The target is a cysteine hydrolase from Paenibacillaceae, possibly one domain of the protein: MTTSANAALVIIDAQVAMFTYEGMKLHDEEAVLERLAGLANRARAAGTPVVFIQHTSHDGDEFQEGSDTWELHPALGVIGGDIVVRKPTCDAFHETDLHDILQERNVGNLVIAGMQTDFCVDTTSRRAFSLGYDTVLVRDAHSTFDRGQLTAAQIVAHHNSVLGSSFVRLLSADDIVF

The starting design is a 66-residue minibinder with two helices: QFSSYSSWFLEQMLQKAEQLEEILRRSEADGGSGSSSEAIAKLRKKLEALKKHAQKLLKRYEERQQ

The site consists mostly of target loops. It offers nonpolar surface at Tyr21, Met24, Phe63, Phe119 and Phe145, polar Gln116, an acidic stretch from Asp59 to Glu62, and the charged pair Asp146 and Arg147. All structures and binding effects here are computed, and only experiments could confirm them. Each design is built from, and compared with, the best design so far.

Problem: What does p.Leu50Val do in the binder's second helix?

Solution: It is predicted to be damaging. Leu50 only grazes target Gly23 and Met24, and the valine design cannot be placed reliably on the target. Valine is shorter and less suited to a helix, but such light contacts do little to explain the result.

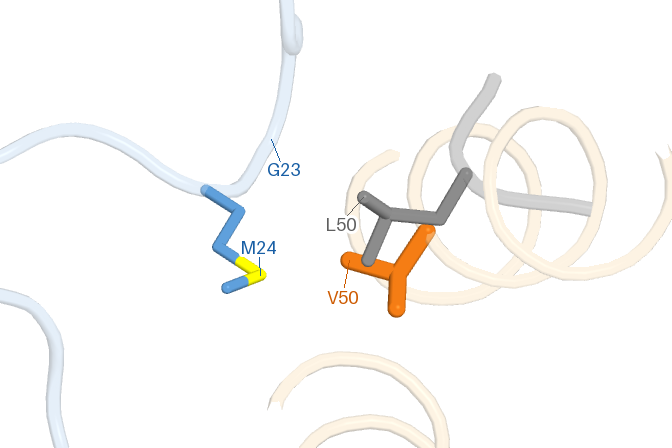
p.Leu50Val near target Gly23 and Met24, with the old side chain gray, the new one orange and target residues blue. Throughout, dashed lines are the polar contacts of just the one model drawn; some don't hold up in repeat predictions, and the text doesn't count them.

Problem: How does p.Phe2Leu + p.Phe9Leu + p.Gln12Asp fare?

Solution: This design is predicted to bind worse, and its position is uncertain. Binder Phe2 has no lasting contact, but Phe9 nestles among target Ala17, Tyr21, Met24, Glu62, Phe63 and Phe145, and Gln12 hydrogen-bonds to Gln116. Losing the ring at 9 or adding charge at 12 could each matter.

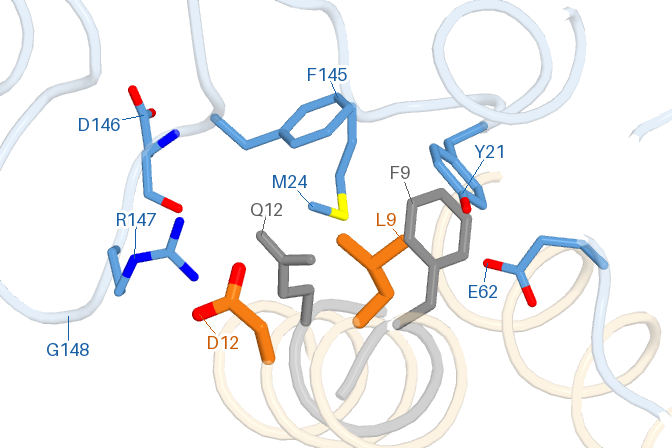
p.Phe9Leu and p.Gln12Asp beside target Tyr21, Met24, Phe145 and Asp146.

Problem: What follows from p.Gln12Glu alone, in the first helix?

Solution: Weaker binding is predicted, with no dependable model of the complex. Glutamate keeps glutamine's shape but cannot donate a hydrogen bond from its side chain. The link to target Gln116 may need that donor, or the site may disfavor a negative charge.

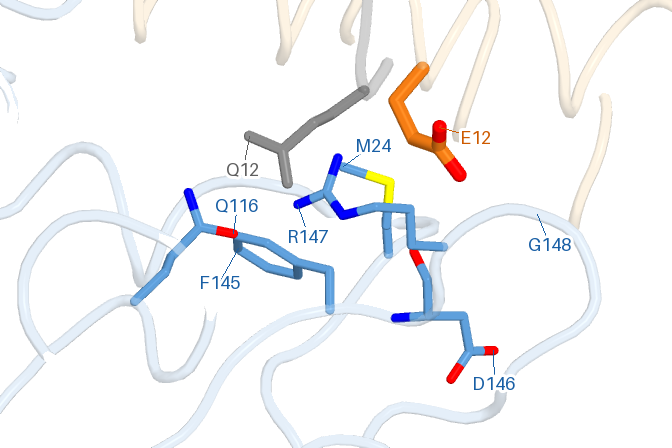
p.Gln12Glu with target Gln116, Phe145 and Asp146.

Problem: What is the effect of p.Tyr5Glu + p.Gln12Leu + p.Leu50Ile?

Solution: The combination is predicted to be damaging. It removes the binder's Tyr5 ring from target His55 and the amide that bonds to Gln116, while reshaping the lightly engaged residue 50. No trustworthy arrangement emerges, and the three effects cannot be separated.

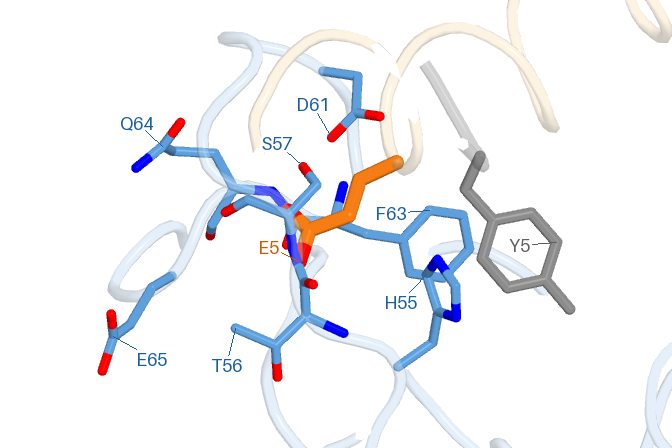
p.Tyr5Glu, overlaid on the earlier design's pose, near target His55, Asp61 and Phe63.

Problem: Does p.Phe2Met, in the binder's opening loop, change anything?

Solution: The design is predicted to bind worse. Phe2 has no consistent partner on the target, yet with flexible methionine in its place the binding geometry becomes doubtful. The contacts leave this unexplained.

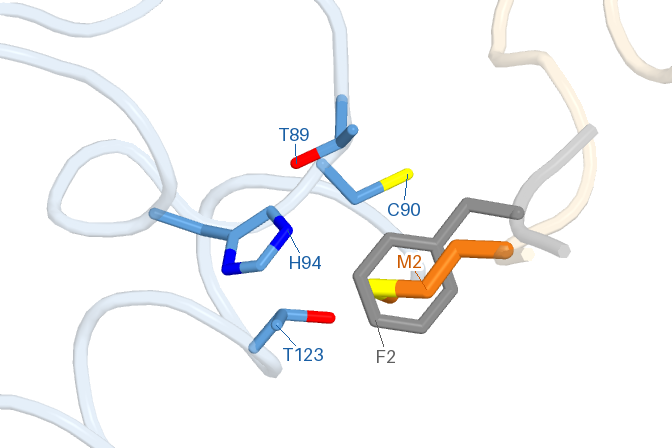
p.Phe2Met near target Thr89, Cys90 and His94.

Problem: How does p.Ser4Ala + p.Gln15His + p.Gln19Ala compare?

Solution: Predicted binding is worse. Binder Ser4 hydrogen-bonds to target Asp59, Gln15 rests against Arg147, and Gln19 brushes Asp146 and Gly148. Alanine lacks serine's hydroxyl, one possible cost, but the new complex is too uncertain to assign blame.

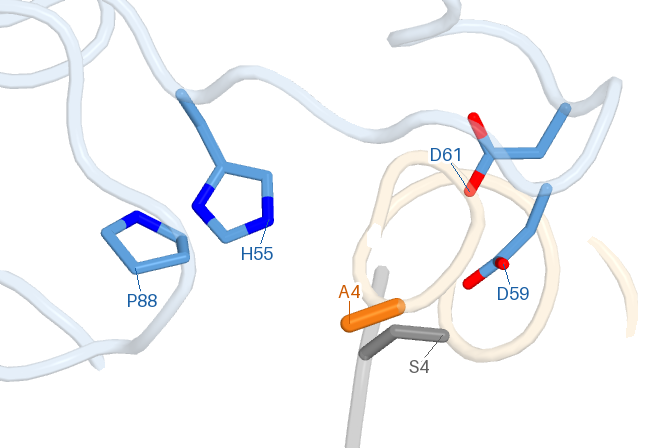
p.Ser4Ala, superimposed on the earlier pose, with target His55, Asp59 and Asp61.

Problem: What happens with p.Phe2Arg + p.Tyr5Arg + p.Leu50Met?

Solution: These replacements are predicted to be damaging together, leaving no convincing placement. Of the original residues, only Tyr5 makes a firm contact, against target His55. Both charged substitutes tried there accompany worse results, which hints at a preference for the ring, although neither comes alone.

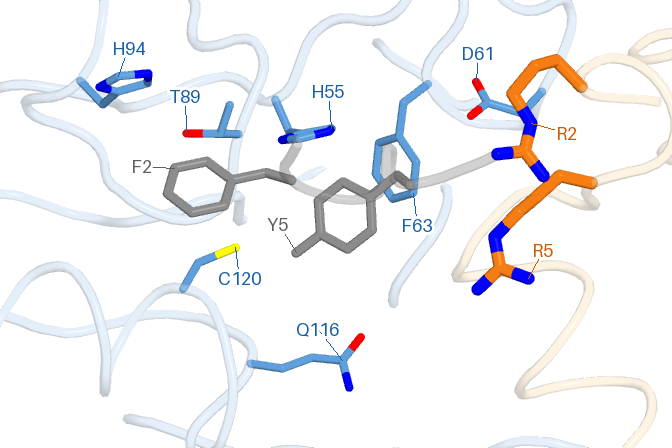
p.Tyr5Arg and p.Phe2Arg, laid over the earlier pose, near target His55, Phe63, His94 and Gln116.

Problem: What comes of p.Phe9Tyr + p.Met13Ala + p.Leu57Val?

Solution: The design is predicted to bind worse, with its orientation unresolved. Tyrosine adds a hydroxyl in the largely nonpolar surroundings of binder Phe9. The other replacements shorten Met13, which lies against target Tyr21 and Met24, and Leu57, which meets Asp61 and Glu62. Crowding or lost packing could be responsible.

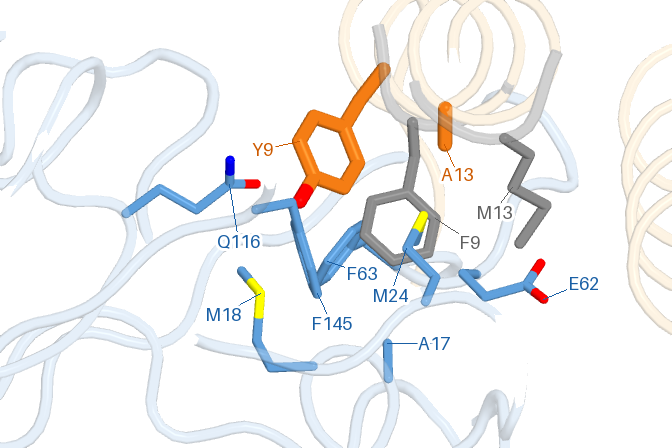
p.Phe9Tyr and p.Met13Ala, set on the earlier pose, among target Met24, Glu62, Phe63 and Phe145.

Problem: Where does p.Met13Phe + p.Gln15Glu + p.Arg60Gly leave the binder?

Solution: It is predicted to bind worse. A rigid ring replaces adaptable Met13 beside target Tyr21 and Met24, and glycine removes the side chain touching target Gly60 and may loosen the second helix. Glu15 could in principle pair with Arg147, but there is no reliable structure to show it.

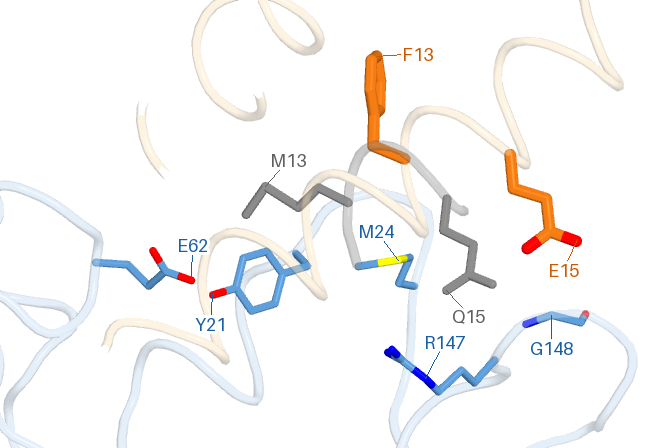
p.Met13Phe and p.Gln15Glu with target Tyr21, Met24 and Arg147.

Problem: What does p.Gln19Asn do in the first helix?

Solution: This replacement is predicted to be damaging, and the docking becomes uncertain. Gln19 just reaches target Asp146 and Gly148. Asparagine has less reach and favors helices less, either of which might matter, though the faint contacts settle nothing.

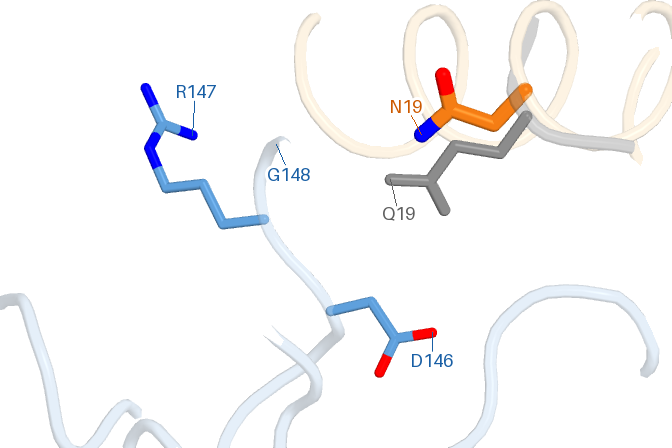
p.Gln19Asn, overlaid on the earlier pose, beside target Asp146, Arg147 and Gly148.

Problem: How does p.Lys16Ile + p.Arg60Gln + p.Tyr61Leu perform?

Solution: Poorer binding is predicted, without a credible bound arrangement. Binder Lys16 touches target Gly23 and forms a salt bridge with Asp146, Arg60 meets Gly60, and Tyr61 skims Asp59. Removing two positive charges near acidic loops is a plausible cause.

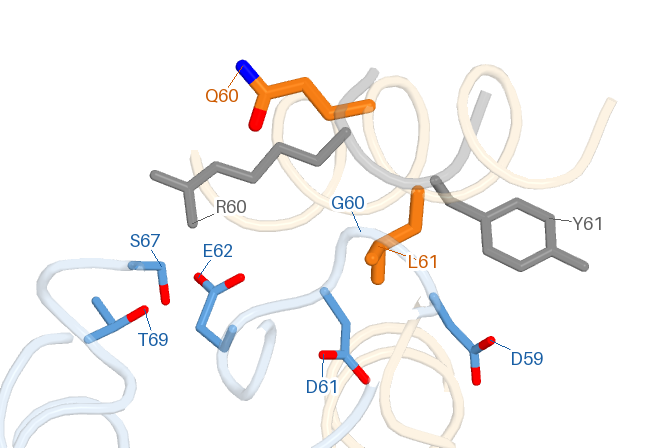
p.Arg60Gln and p.Tyr61Leu, superimposed on the earlier pose, near target Asp59, Gly60, Asp61 and Glu62.

Problem: What is the effect of p.Gln1Ser at the binder's N terminus?

Solution: It is predicted to be tolerated, performing about as before. Gln1 has no stable contact, Ser1 only brushes target Glu95, and binder Gln15 loses touch with Arg147. The replacement is not kept, so the starting sequence remains the best design so far.

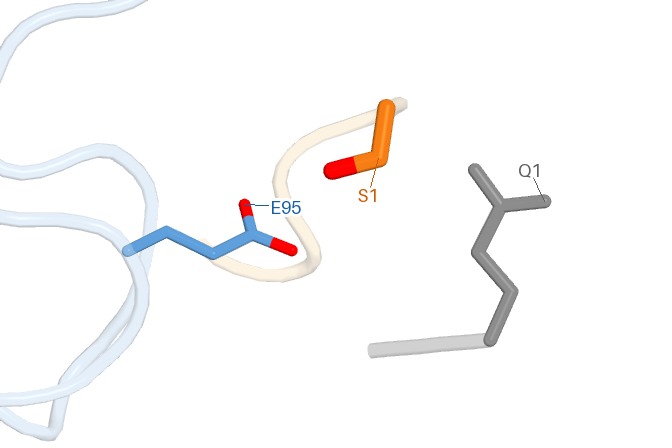
p.Gln1Ser near target Glu95, with the old binder laid onto the new pose.

Problem: How does p.Trp8Ile, in the first helix, affect binding?

Solution: It is predicted to be advantageous and is carried forward. Trp8 lies against target Gln116 and Phe119, whereas Ile8 keeps only the nonpolar contact with Phe119. Binder Tyr5 now meets Gln116 and hydrogen-bonds to its side chain and backbone, suggesting that the smaller residue makes room. The gain comes despite losing the Ser4 bond to target Asp59, the Lys16 bridge to Asp146 and the Arg64 contact with Gly60.

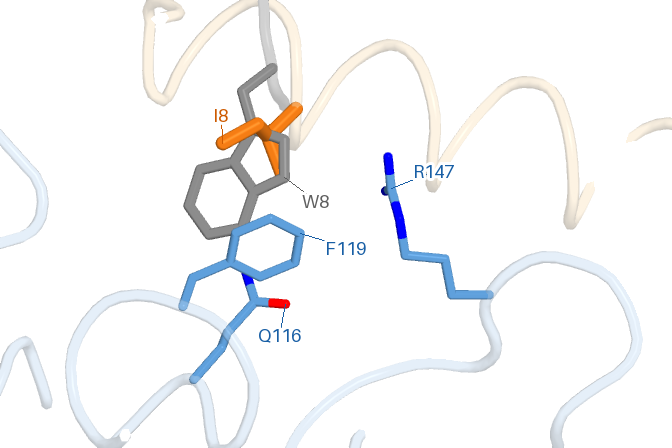
p.Trp8Ile with target Gln116, Phe119 and Arg147.

Problem: What results from p.Ser6Gly + p.Leu50Val + p.Arg60Lys?

Solution: The design is predicted to bind better, and all three replacements are kept. In the Ile8 design, Ser6 hydrogen-bonds to target Asp61; Gly6 only grazes Asp61 and Phe63. Residue 50 exchanges Met24 for Tyr21, and Lys60 gives up arginine's bond to the target's Gly60 backbone.

Elsewhere, binder Tyr5, Phe9 and Met13 gain contacts with target Cys90, Met18 and Glu62, respectively. Tyr5 loses its packing and backbone bond at Gln116, and Glu11 its bridge to Arg147. Glycine may let the first helix settle differently, but no single replacement can be credited. Since p.Leu50Val alone is predicted to harm the starting design, its effect may depend on context, or its companions may outweigh it.

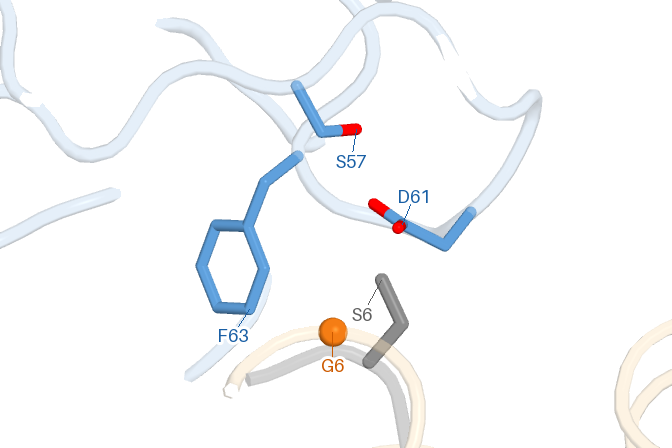
p.Ser6Gly beside target Ser57, Asp61 and Phe63.

Problem: What does p.Phe9Ile + p.Gln19Tyr + p.Lys46Arg do?

Solution: The set is predicted to be advantageous and becomes the best design so far. Ile9 retains only target Tyr21 and Phe63 from phenylalanine's broad patch. Tyr19 reaches Gly148 and Gln149, where Gln19 now has no steady partner, and Arg46 rests against Gly23 in place of lysine's salt bridge with Glu22.

The binder also shifts. Its Ser4 and Gly6 backbone hydrogen-bond to target Asp61, and Tyr5 regains the Gln116 backbone while leaving Cys90 and Phe119; Met13 leaves Glu62. The new seating or the added reach at 19 may explain the gain, but neither is isolated.

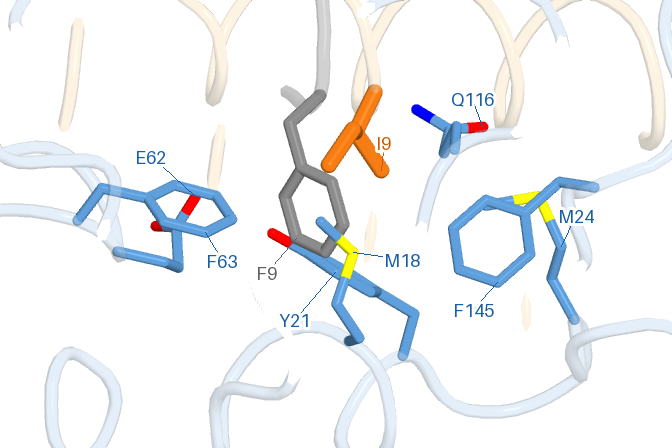
p.Phe9Ile among target Met18, Tyr21, Met24, Phe63 and Phe145.

The best design overall carries p.Ser6Gly + p.Trp8Ile + p.Phe9Ile + p.Gln19Tyr + p.Lys46Arg + p.Leu50Val + p.Arg60Lys. It is predicted to bind far better than the start, with a confidently modelled interface, and its sequence is: QFSSYGSIILEQMLQKAEYLEEILRRSEADGGSGSSSEAIAKLRKRLEAVKKHAQKLLKKYEERQQ

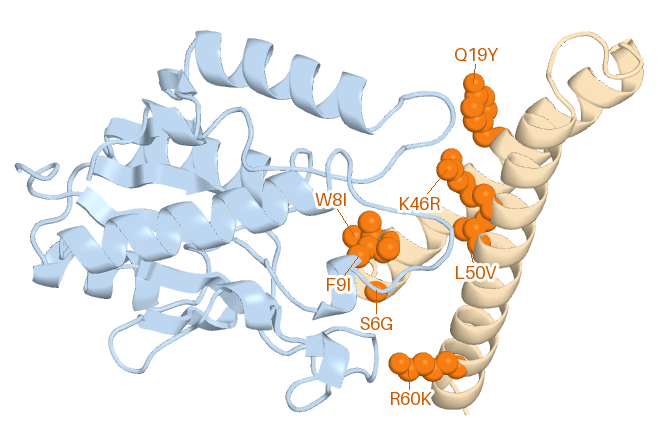
The whole final complex, with the target pale blue, the binder pale orange and side chains that differ from the start as orange spheres.

The predictions favor a first helix anchored by Tyr5, whose ring meets target Met18, His55, Phe63 and Cys120, and which hydrogen-bonds to Gln116. Binder Gln12 also bonds to Gln116 and needs, it appears, a neutral amide. Isoleucine at 8, against Phe119, is the one improvement traced to a single replacement. Ile9 and Met13 supply nonpolar packing around Tyr21, supported by His53 and Leu57 from the second helix.

Around this core, the models favor small residues at 4 and 6 beside target Asp61, tyrosine at 19 reaching Gly148 and Gln149, and complementary charges: binder Glu11 with Arg147, Lys16 with Asp146, Lys60 with Glu62, and Arg64 with Asp59. Several of these bridges come and go as predicted binding improves, so they are probably secondary.

The predictions argue against tryptophan at 8, an acid at 12, asparagine at 19, methionine at 2, and valine at 50 as a lone change to the start. On weaker evidence from combined replacements, they also discourage charge at 5, leucine or tyrosine at 9, alanine or phenylalanine at 13, and removing the positive charges at 16 and 60.